Nanobody changes against a ribosomal protein acetyltransferase

A glutamate on a loop of the target stands out at this site, ringed by an arginine, a tyrosine and a lysine from the starting nanobody. The target is the [ribosomal protein bS18]-alanine N-acetyltransferase of Absicoccus. All structures here are predicted, and every outcome is computed from them rather than measured.

Target sequence: MMLVDDKKANVLANFESQCFLDAWTKEQIESEFQNNPFFHAWMTKEGYAFVWEAYEQAELVRIGILPTYRKQGYAHRLLIECMVHAKQAGCETMTLEVRVSNIPAIRLYEMCGFIKSHCSKHHYQDGEDAWIMICEL

Starting nanobody: QVQLVESGGGLVRPGGSLRLSCAASGSISSFNFVGWYRQAPGKQRELVARIYRTGSIKYADSVKGRFTISRDNAKNAVYLQMNSLKPEDTAVYYCNAASLPFLFKEYWGQGTQVTVSS

Backbone model:
Amino acid sequence: MMLVDDKKANVLANFESQCFLDAWTKEQIESEFQNNPFFHAWMTKEGYAFVWEAYEQAELVRIGILPTYRKQGYAHRLLIECMVHAKQAGCETMTLEVRVSNIPAIRLYEMCGFIKSHCSKHHYQDGEDAWIMICEL
Amino acid sequence: QVQLVESGGGLVRPGGSLRLSCAASGSISSFNFVGWYRQAPGKQRELVARIYRTGSIKYADSVKGRFTISRDNAKNAVYLQMNSLKPEDTAVYYCNAASLPFLFKEYWGQGTQVTVSS
């Protein structure tokens, strides 16, 4: 487990840019570390994750695996580490939002014990719906 | 900058009901959570109810089954329906919210007094 602090913000921003079109900037990541007491970040050679651990509920905000490492089980391992940490911190559940079209991610989350809770209509800026998924920890 | 303003407190007899409202000066749909805390004289402030952006809700054991939290994103309001009120529910009730990332902040209202007395 590679829990990191704001010293890794530049590297995390680089990972973000490799994984998402709407990547978080270094400055946004630094602000989360500095100003959000619920924010936690993981980094490995293969990827990263952002989690909010807010009292009894954790939220998986971001998870990304660098392109060359995908489909090798790294996302699953990283997500399990995030869930273990959230449980140890006193969280009772973990939630996430995922595009309804993102079938591979949905399957990964289901393998980790997440279930679909409800659909949030027109959730994303382009109008796509999201599944809100939840897992007991 | 978001302001939270509570209303709906007052004096009520045991067994009665009150509905607290919390009006926000900004969009509440972006908050990670919104909720209610209370503080009785001489006691520590305690959670009453919290509703998360995802719809998940947490109640304190002492109010479960009697109180209901809800939110109306269109009106930028959070509500606490309090039924079967007891003297031990007497306290100042505070609205609380935490904003989403990039400029994370936690906000508190000024409080509204609820008094349950015969």

Numbering runs sequentially along each chain, not by an antibody scheme. All changes are in the binder, and each mutant is made from and compared with the best design so far.

The first mutant is Thr54→Asp/Phe102→Pro. In CDR2, Thr54 hydrogen-bonds to target Gln57 and rests on Thr95 and Ile132. In CDR3, Phe102 lies against target Trp24 and Gln28, with backbone hydrogen bonds to Ser31 and Glu32. The modelled interface deteriorates sharply, leaving no reliable pose. An added carboxylate may suit this acidic site poorly.

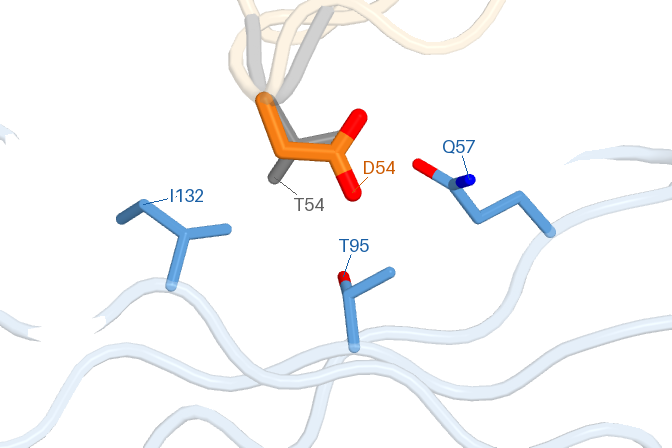
Thr54→Asp overlaid on the earlier pose, with the old side chain gray, the new one orange, and target Gln57, Thr95 and Ile132 blue. Throughout, dashed lines are the polar contacts of just the one model drawn; the text goes by what most predictions agree on, which may be fewer bonds.

Arg53→Gln/Phe104→Leu alters a CDR2 arginine that forms salt bridges with target Glu59 and Glu97, and a CDR3 ring lying along the target's Asn35–Phe38 loop. The modelled interface deteriorates, and the binder cannot be placed confidently. Lost charge pairing, reduced loop coverage or both could be responsible.

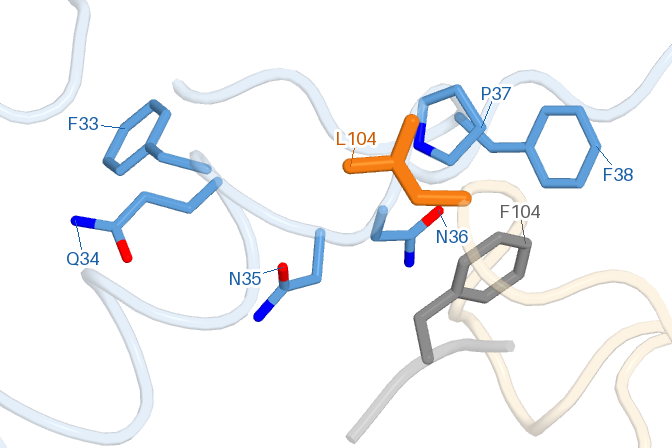
Phe104→Leu overlaid on the earlier pose, beside target Asn35, Asn36, Pro37 and Phe38.

Pro101→Gly/Phe102→Ile replaces a CDR3 proline touching target Glu32 and Trp52, and the ring against target Trp24 and Gln28. The modelled interface improves, and both changes are carried forward. Gly101 makes little contact, while Ile102 keeps Gln28 and the backbone bonds. Binder Leu100 now reaches target Phe38, and Thr54 settles against target Gln57. A more flexible CDR3 may seat itself better.

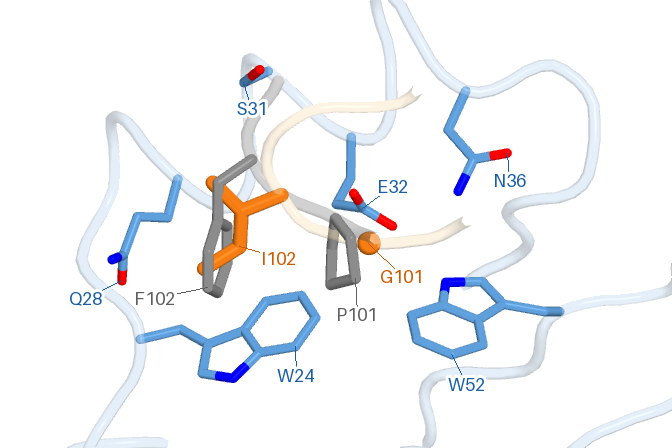
Pro101→Gly/Phe102→Ile among target Trp24, Gln28, Glu32 and Trp52.

Phe33→Ile/Arg50→Lys/Gly101→Ala spans all the CDRs. Binder Phe33 contacts target Phe38, Ala54 and Tyr55, Arg50 leans on target Tyr55 and pairs with Glu56, and Gly101 grazes target Glu32, Asn36 and Trp52. A large deterioration of the modelled interface follows, without a dependable pose. Losing the flat ring and guanidinium around Tyr55 is one plausible cause.

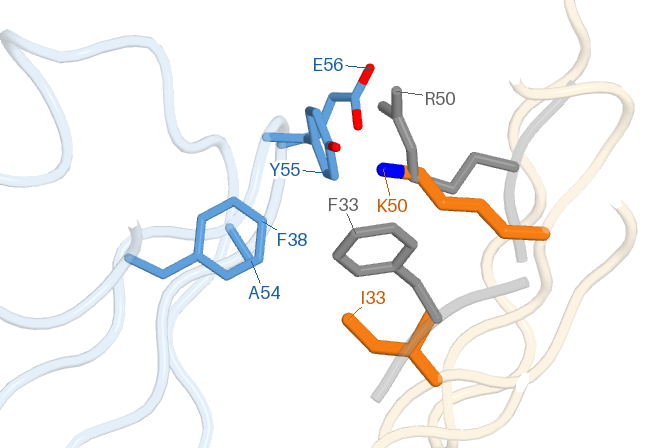
Phe33→Ile/Arg50→Lys with target Phe38, Ala54, Tyr55 and Glu56.

Arg53→Tyr/Gly101→Pro exchanges the partner of target Glu59 and Glu97 and the glycine near target Trp52. The modelled interface deteriorates greatly, and the new contacts are uncertain. Since the starting design accommodates Pro101, the missing positive charge is the likelier reason.

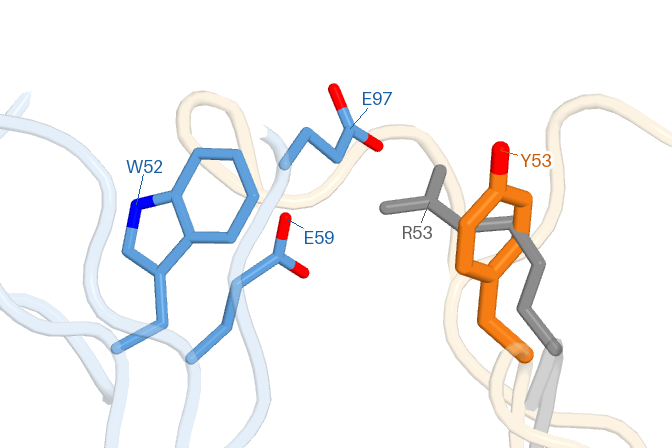
Arg53→Tyr overlaid on the earlier pose, near target Trp52, Glu59 and Glu97.

In Tyr52→Leu/Gly101→Ile/Phe104→Trp, the original CDR2 tyrosine hydrogen-bonds to target Glu56 and the backbone of Ala54 and Glu56. The glycine skims target Trp52, and the phenylalanine covers the Asn35–Phe38 loop. Here the modelled interface deteriorates severely, with no trustworthy placement. Leucine cannot make the tyrosine's side-chain hydrogen bonds, and the bulkier CDR3 may also fit poorly.

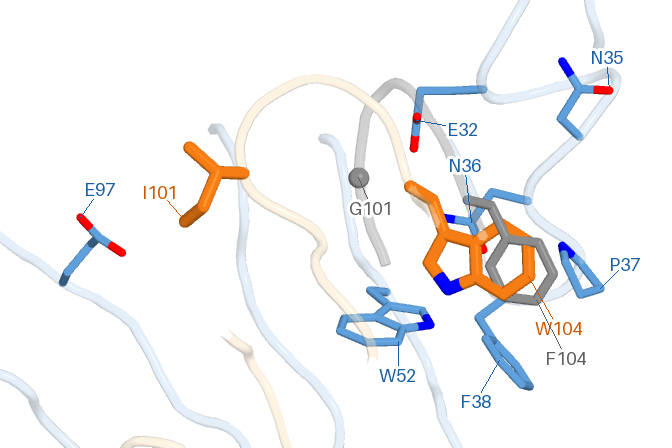
Gly101→Ile/Phe104→Trp with target Glu32, Trp52 and the Asn35–Phe38 loop.

Lys58→Arg/Ile102→Glu changes a CDR2 lysine that touches target Glu56 and pairs with Glu92, plus the isoleucine on target Gln28. The modelled interface deteriorates markedly and yields no credible pose. Arginine preserves the charge at 58, so repulsion between the new glutamate and target Glu32 seems more likely.

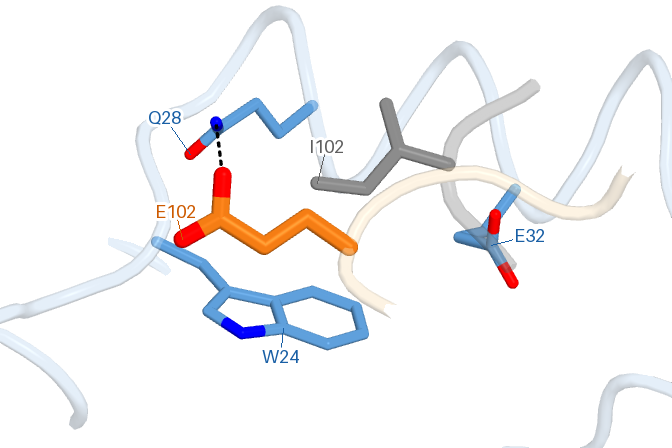
Ile102→Glu beside target Trp24, Gln28 and Glu32.

Arg50→His/Thr54→Ile replaces the binder's contacts with target Tyr55 and Glu56, and with Gln57 and Thr95, respectively. The result is a steep deterioration in the modelled interface, with the pose unresolved. Histidine is short and mostly neutral, and isoleucine has no hydroxyl, so both the salt bridge and the hydrogen bond are probably lost.

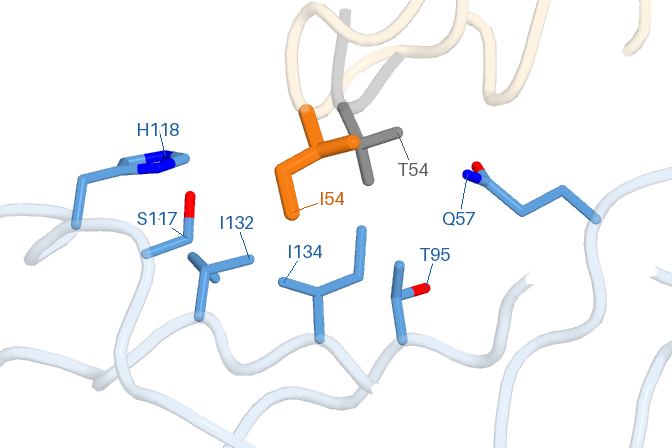
Thr54→Ile near target Gln57, Thr95 and Ile132.

Ile102→His/Phe104→Ser alters the side chains against target Gln28 and the Asn35–Phe38 loop. The modelled interface deteriorates heavily, and no clear arrangement emerges. Serine is probably too small to cover the target's Pro37 and Phe38, although the histidine may contribute.

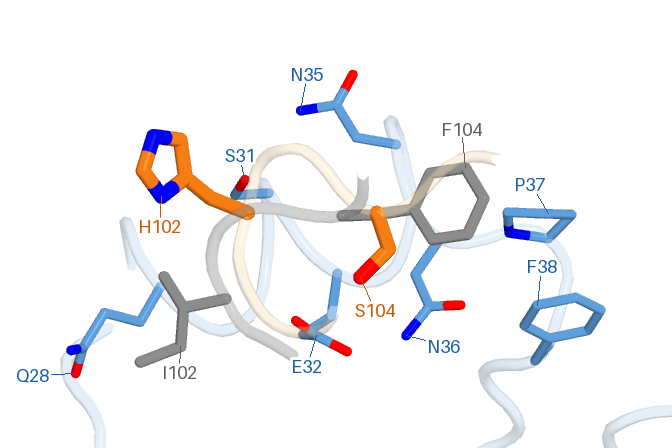
Ile102→His/Phe104→Ser with target Gln28, Glu32, Pro37 and Phe38.

Arg50→His/Tyr52→Phe involves residues that both engage target Glu56, by salt bridge and hydrogen bond respectively. The modelled interface deteriorates sharply, leaving the binder's position in doubt. The ring at 52 survives, which suggests that packing alone is insufficient around this glutamate.

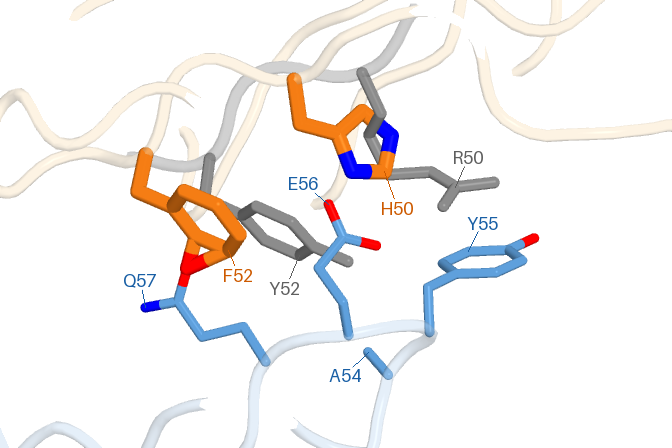
Arg50→His/Tyr52→Phe beside target Ala54, Tyr55, Glu56 and Gln57.

Arg50→Ile/Gly101→Arg/Ile102→His changes the arginine paired with target Glu56, the glycine near target Trp52 and the isoleucine on target Gln28. Deterioration of the modelled interface is large, and contacts cannot be assigned. The lost salt bridge or crowding at 101 could explain it.

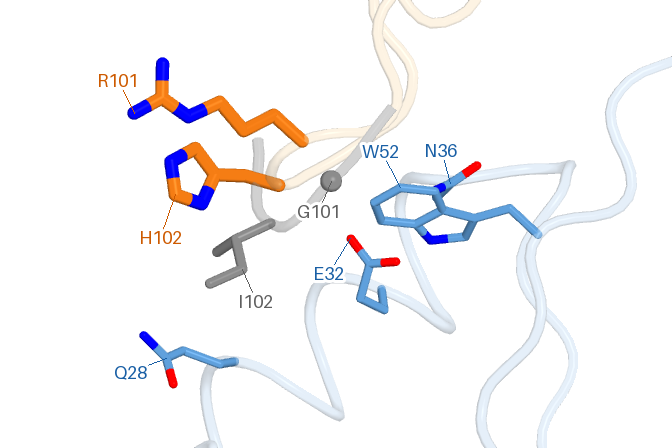
Gly101→Arg/Ile102→His overlaid on the earlier pose, with target Gln28, Glu32, Asn36 and Trp52.

Lys58→Arg/Ile102→Pro replaces the lysine paired with target Glu92 and the isoleucine on target Gln28. The modelled interface improves, making this the best design so far. Arg58 forms salt bridges with both Glu56 and Glu92 of the target, while Pro102 only brushes Glu32 and binder Ser56 loses its hydrogen bond to Gln57. The broader reach of the guanidinium may outweigh those losses. Comparison with Lys58→Arg/Ile102→Glu shows that the predictions much prefer proline to glutamate at 102.

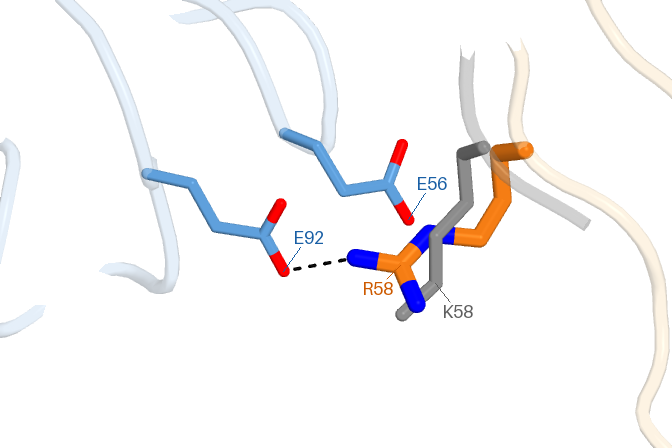
Lys58→Arg with target Glu56 and Glu92.

Asn32→Arg/Phe104→Tyr alters a CDR1 asparagine lightly touching target Trp52 and Glu59, and the ring on the Asn35–Phe38 loop. The modelled interface deteriorates. Arg32 lies on Trp52 and pairs with Glu59, but binder Arg53 loses its own bridge to that glutamate, and binder Phe33 leaves target Ala54. Tyr104 gives up target Asn35 and gains a backbone bond to Glu32. The arginines may be competing for one partner.

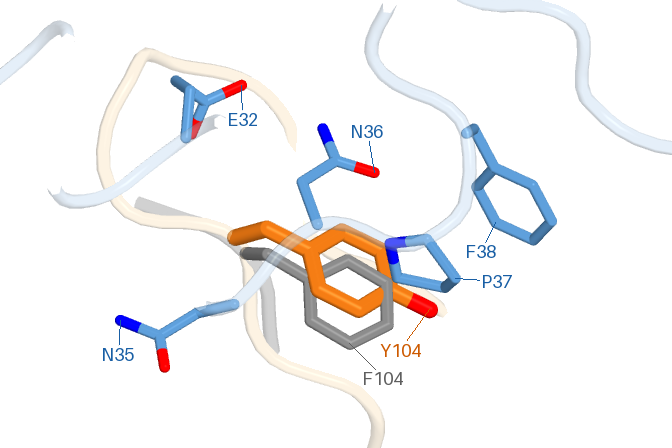
Phe104→Tyr beside target Glu32 and the Asn35–Phe38 loop.

Pro102→Ile/Phe104→Asn exchanges the proline near target Glu32 and the ring covering target Pro37 and Phe38. The modelled interface deteriorates greatly, with no convincing pose. Ile102 is tolerated in an earlier design, so suspicion falls on the small polar residue at 104.

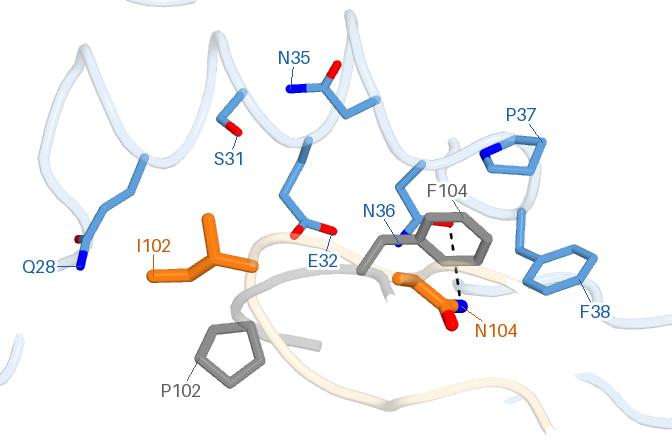
Pro102→Ile/Phe104→Asn with target Gln28, Glu32, Pro37 and Phe38.

Arg53→Ser/Gly101→Tyr replaces the arginine bridging target Glu59 and Glu97 and the glycine that just reaches target Trp52. This time the modelled interface deteriorates severely, though a pose is still obtained. Ser53 scarcely meets target Gln57, while Tyr101 hydrogen-bonds to target Glu59 and contacts Val61 and Glu97. Binder Leu100 loses its hold on target Asn36 and Phe38. A neutral phenol seems a poor substitute for arginine beside these acids.

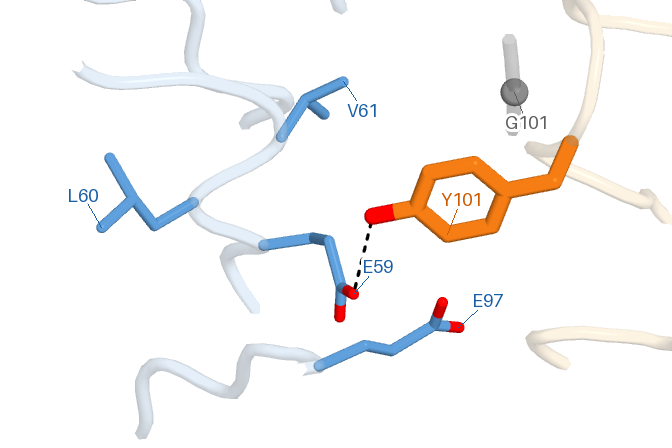
Gly101→Tyr, with the old binder overlaid on the new pose, near target Glu59, Val61 and Glu97.

Thr54→Ser/Leu103→Phe/Phe104→Tyr changes the threonine bonded to target Gln57, a CDR3 leucine grazing target Ser31 and Glu32, and the ring on the Asn35–Phe38 loop. The modelled interface improves, and the changes are kept. Ser54 retains the hydrogen bond and touches target Thr95, Phe103 lies against target Gln28 and Ser31, and Tyr104 covers the same loop. Binder Pro102 now meets target Trp24 and Gln28, and Ser56 regains its bond to Gln57. Fuller packing on the target helix is a likely reason, though no single change is isolated.

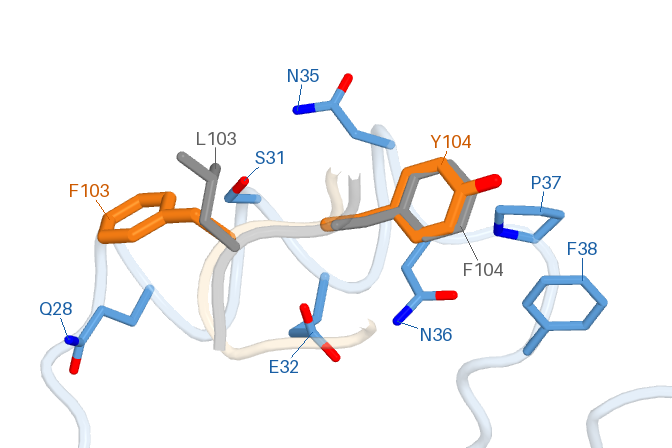
Leu103→Phe/Phe104→Tyr with target Gln28, Ser31 and the Asn35–Phe38 loop.

This mutant is the best overall, differing from the start by Thr54→Ser/Lys58→Arg/Pro101→Gly/Phe102→Pro/Leu103→Phe/Phe104→Tyr. Its modelled interface is greatly improved over the starting one, although the prediction is only moderately confident.

Final nanobody: QVQLVESGGGLVRPGGSLRLSCAASGSISSFNFVGWYRQAPGKQRELVARIYRSGSIRYADSVKGRFTISRDNAKNAVYLQMNSLKPEDTAVYYCNAASLGPFYKEYWGQGTQVTVSS

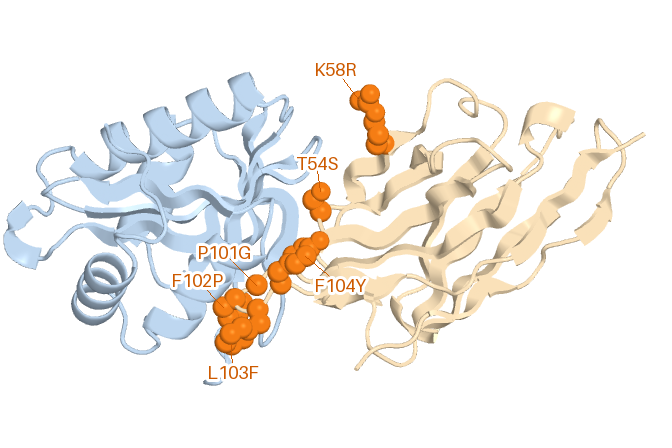
The final complex, with the target pale blue, the binder pale orange and side chains that differ from the start as orange spheres.

The predictions favor a positively charged CDR2 facing the target's glutamates: Arg50 for Glu56, Arg53 for Glu59 and Glu97, and Arg58 for Glu56 and Glu92. They also favor binder Tyr52 bonding around target Glu56, small hydroxyl residues at 54 and 56 for target Gln57, and binder Phe33 against target Phe38 and Tyr55. In CDR3, they favor Leu100 on target Phe38 and Trp52, glycine at 101, proline or isoleucine at 102, phenylalanine at 103 against the helix, and phenylalanine or tyrosine at 104 along the Asn35–Phe38 loop.

Because the changes come in groups, these preferences are largely inferred. The predictions disfavor removing the arginines at binder positions 50 and 53, placing acids at 54 or 102, losing the hydroxyl at 52 or 54, adding a rival arginine at 32, and giving up the aromatic ring at 104.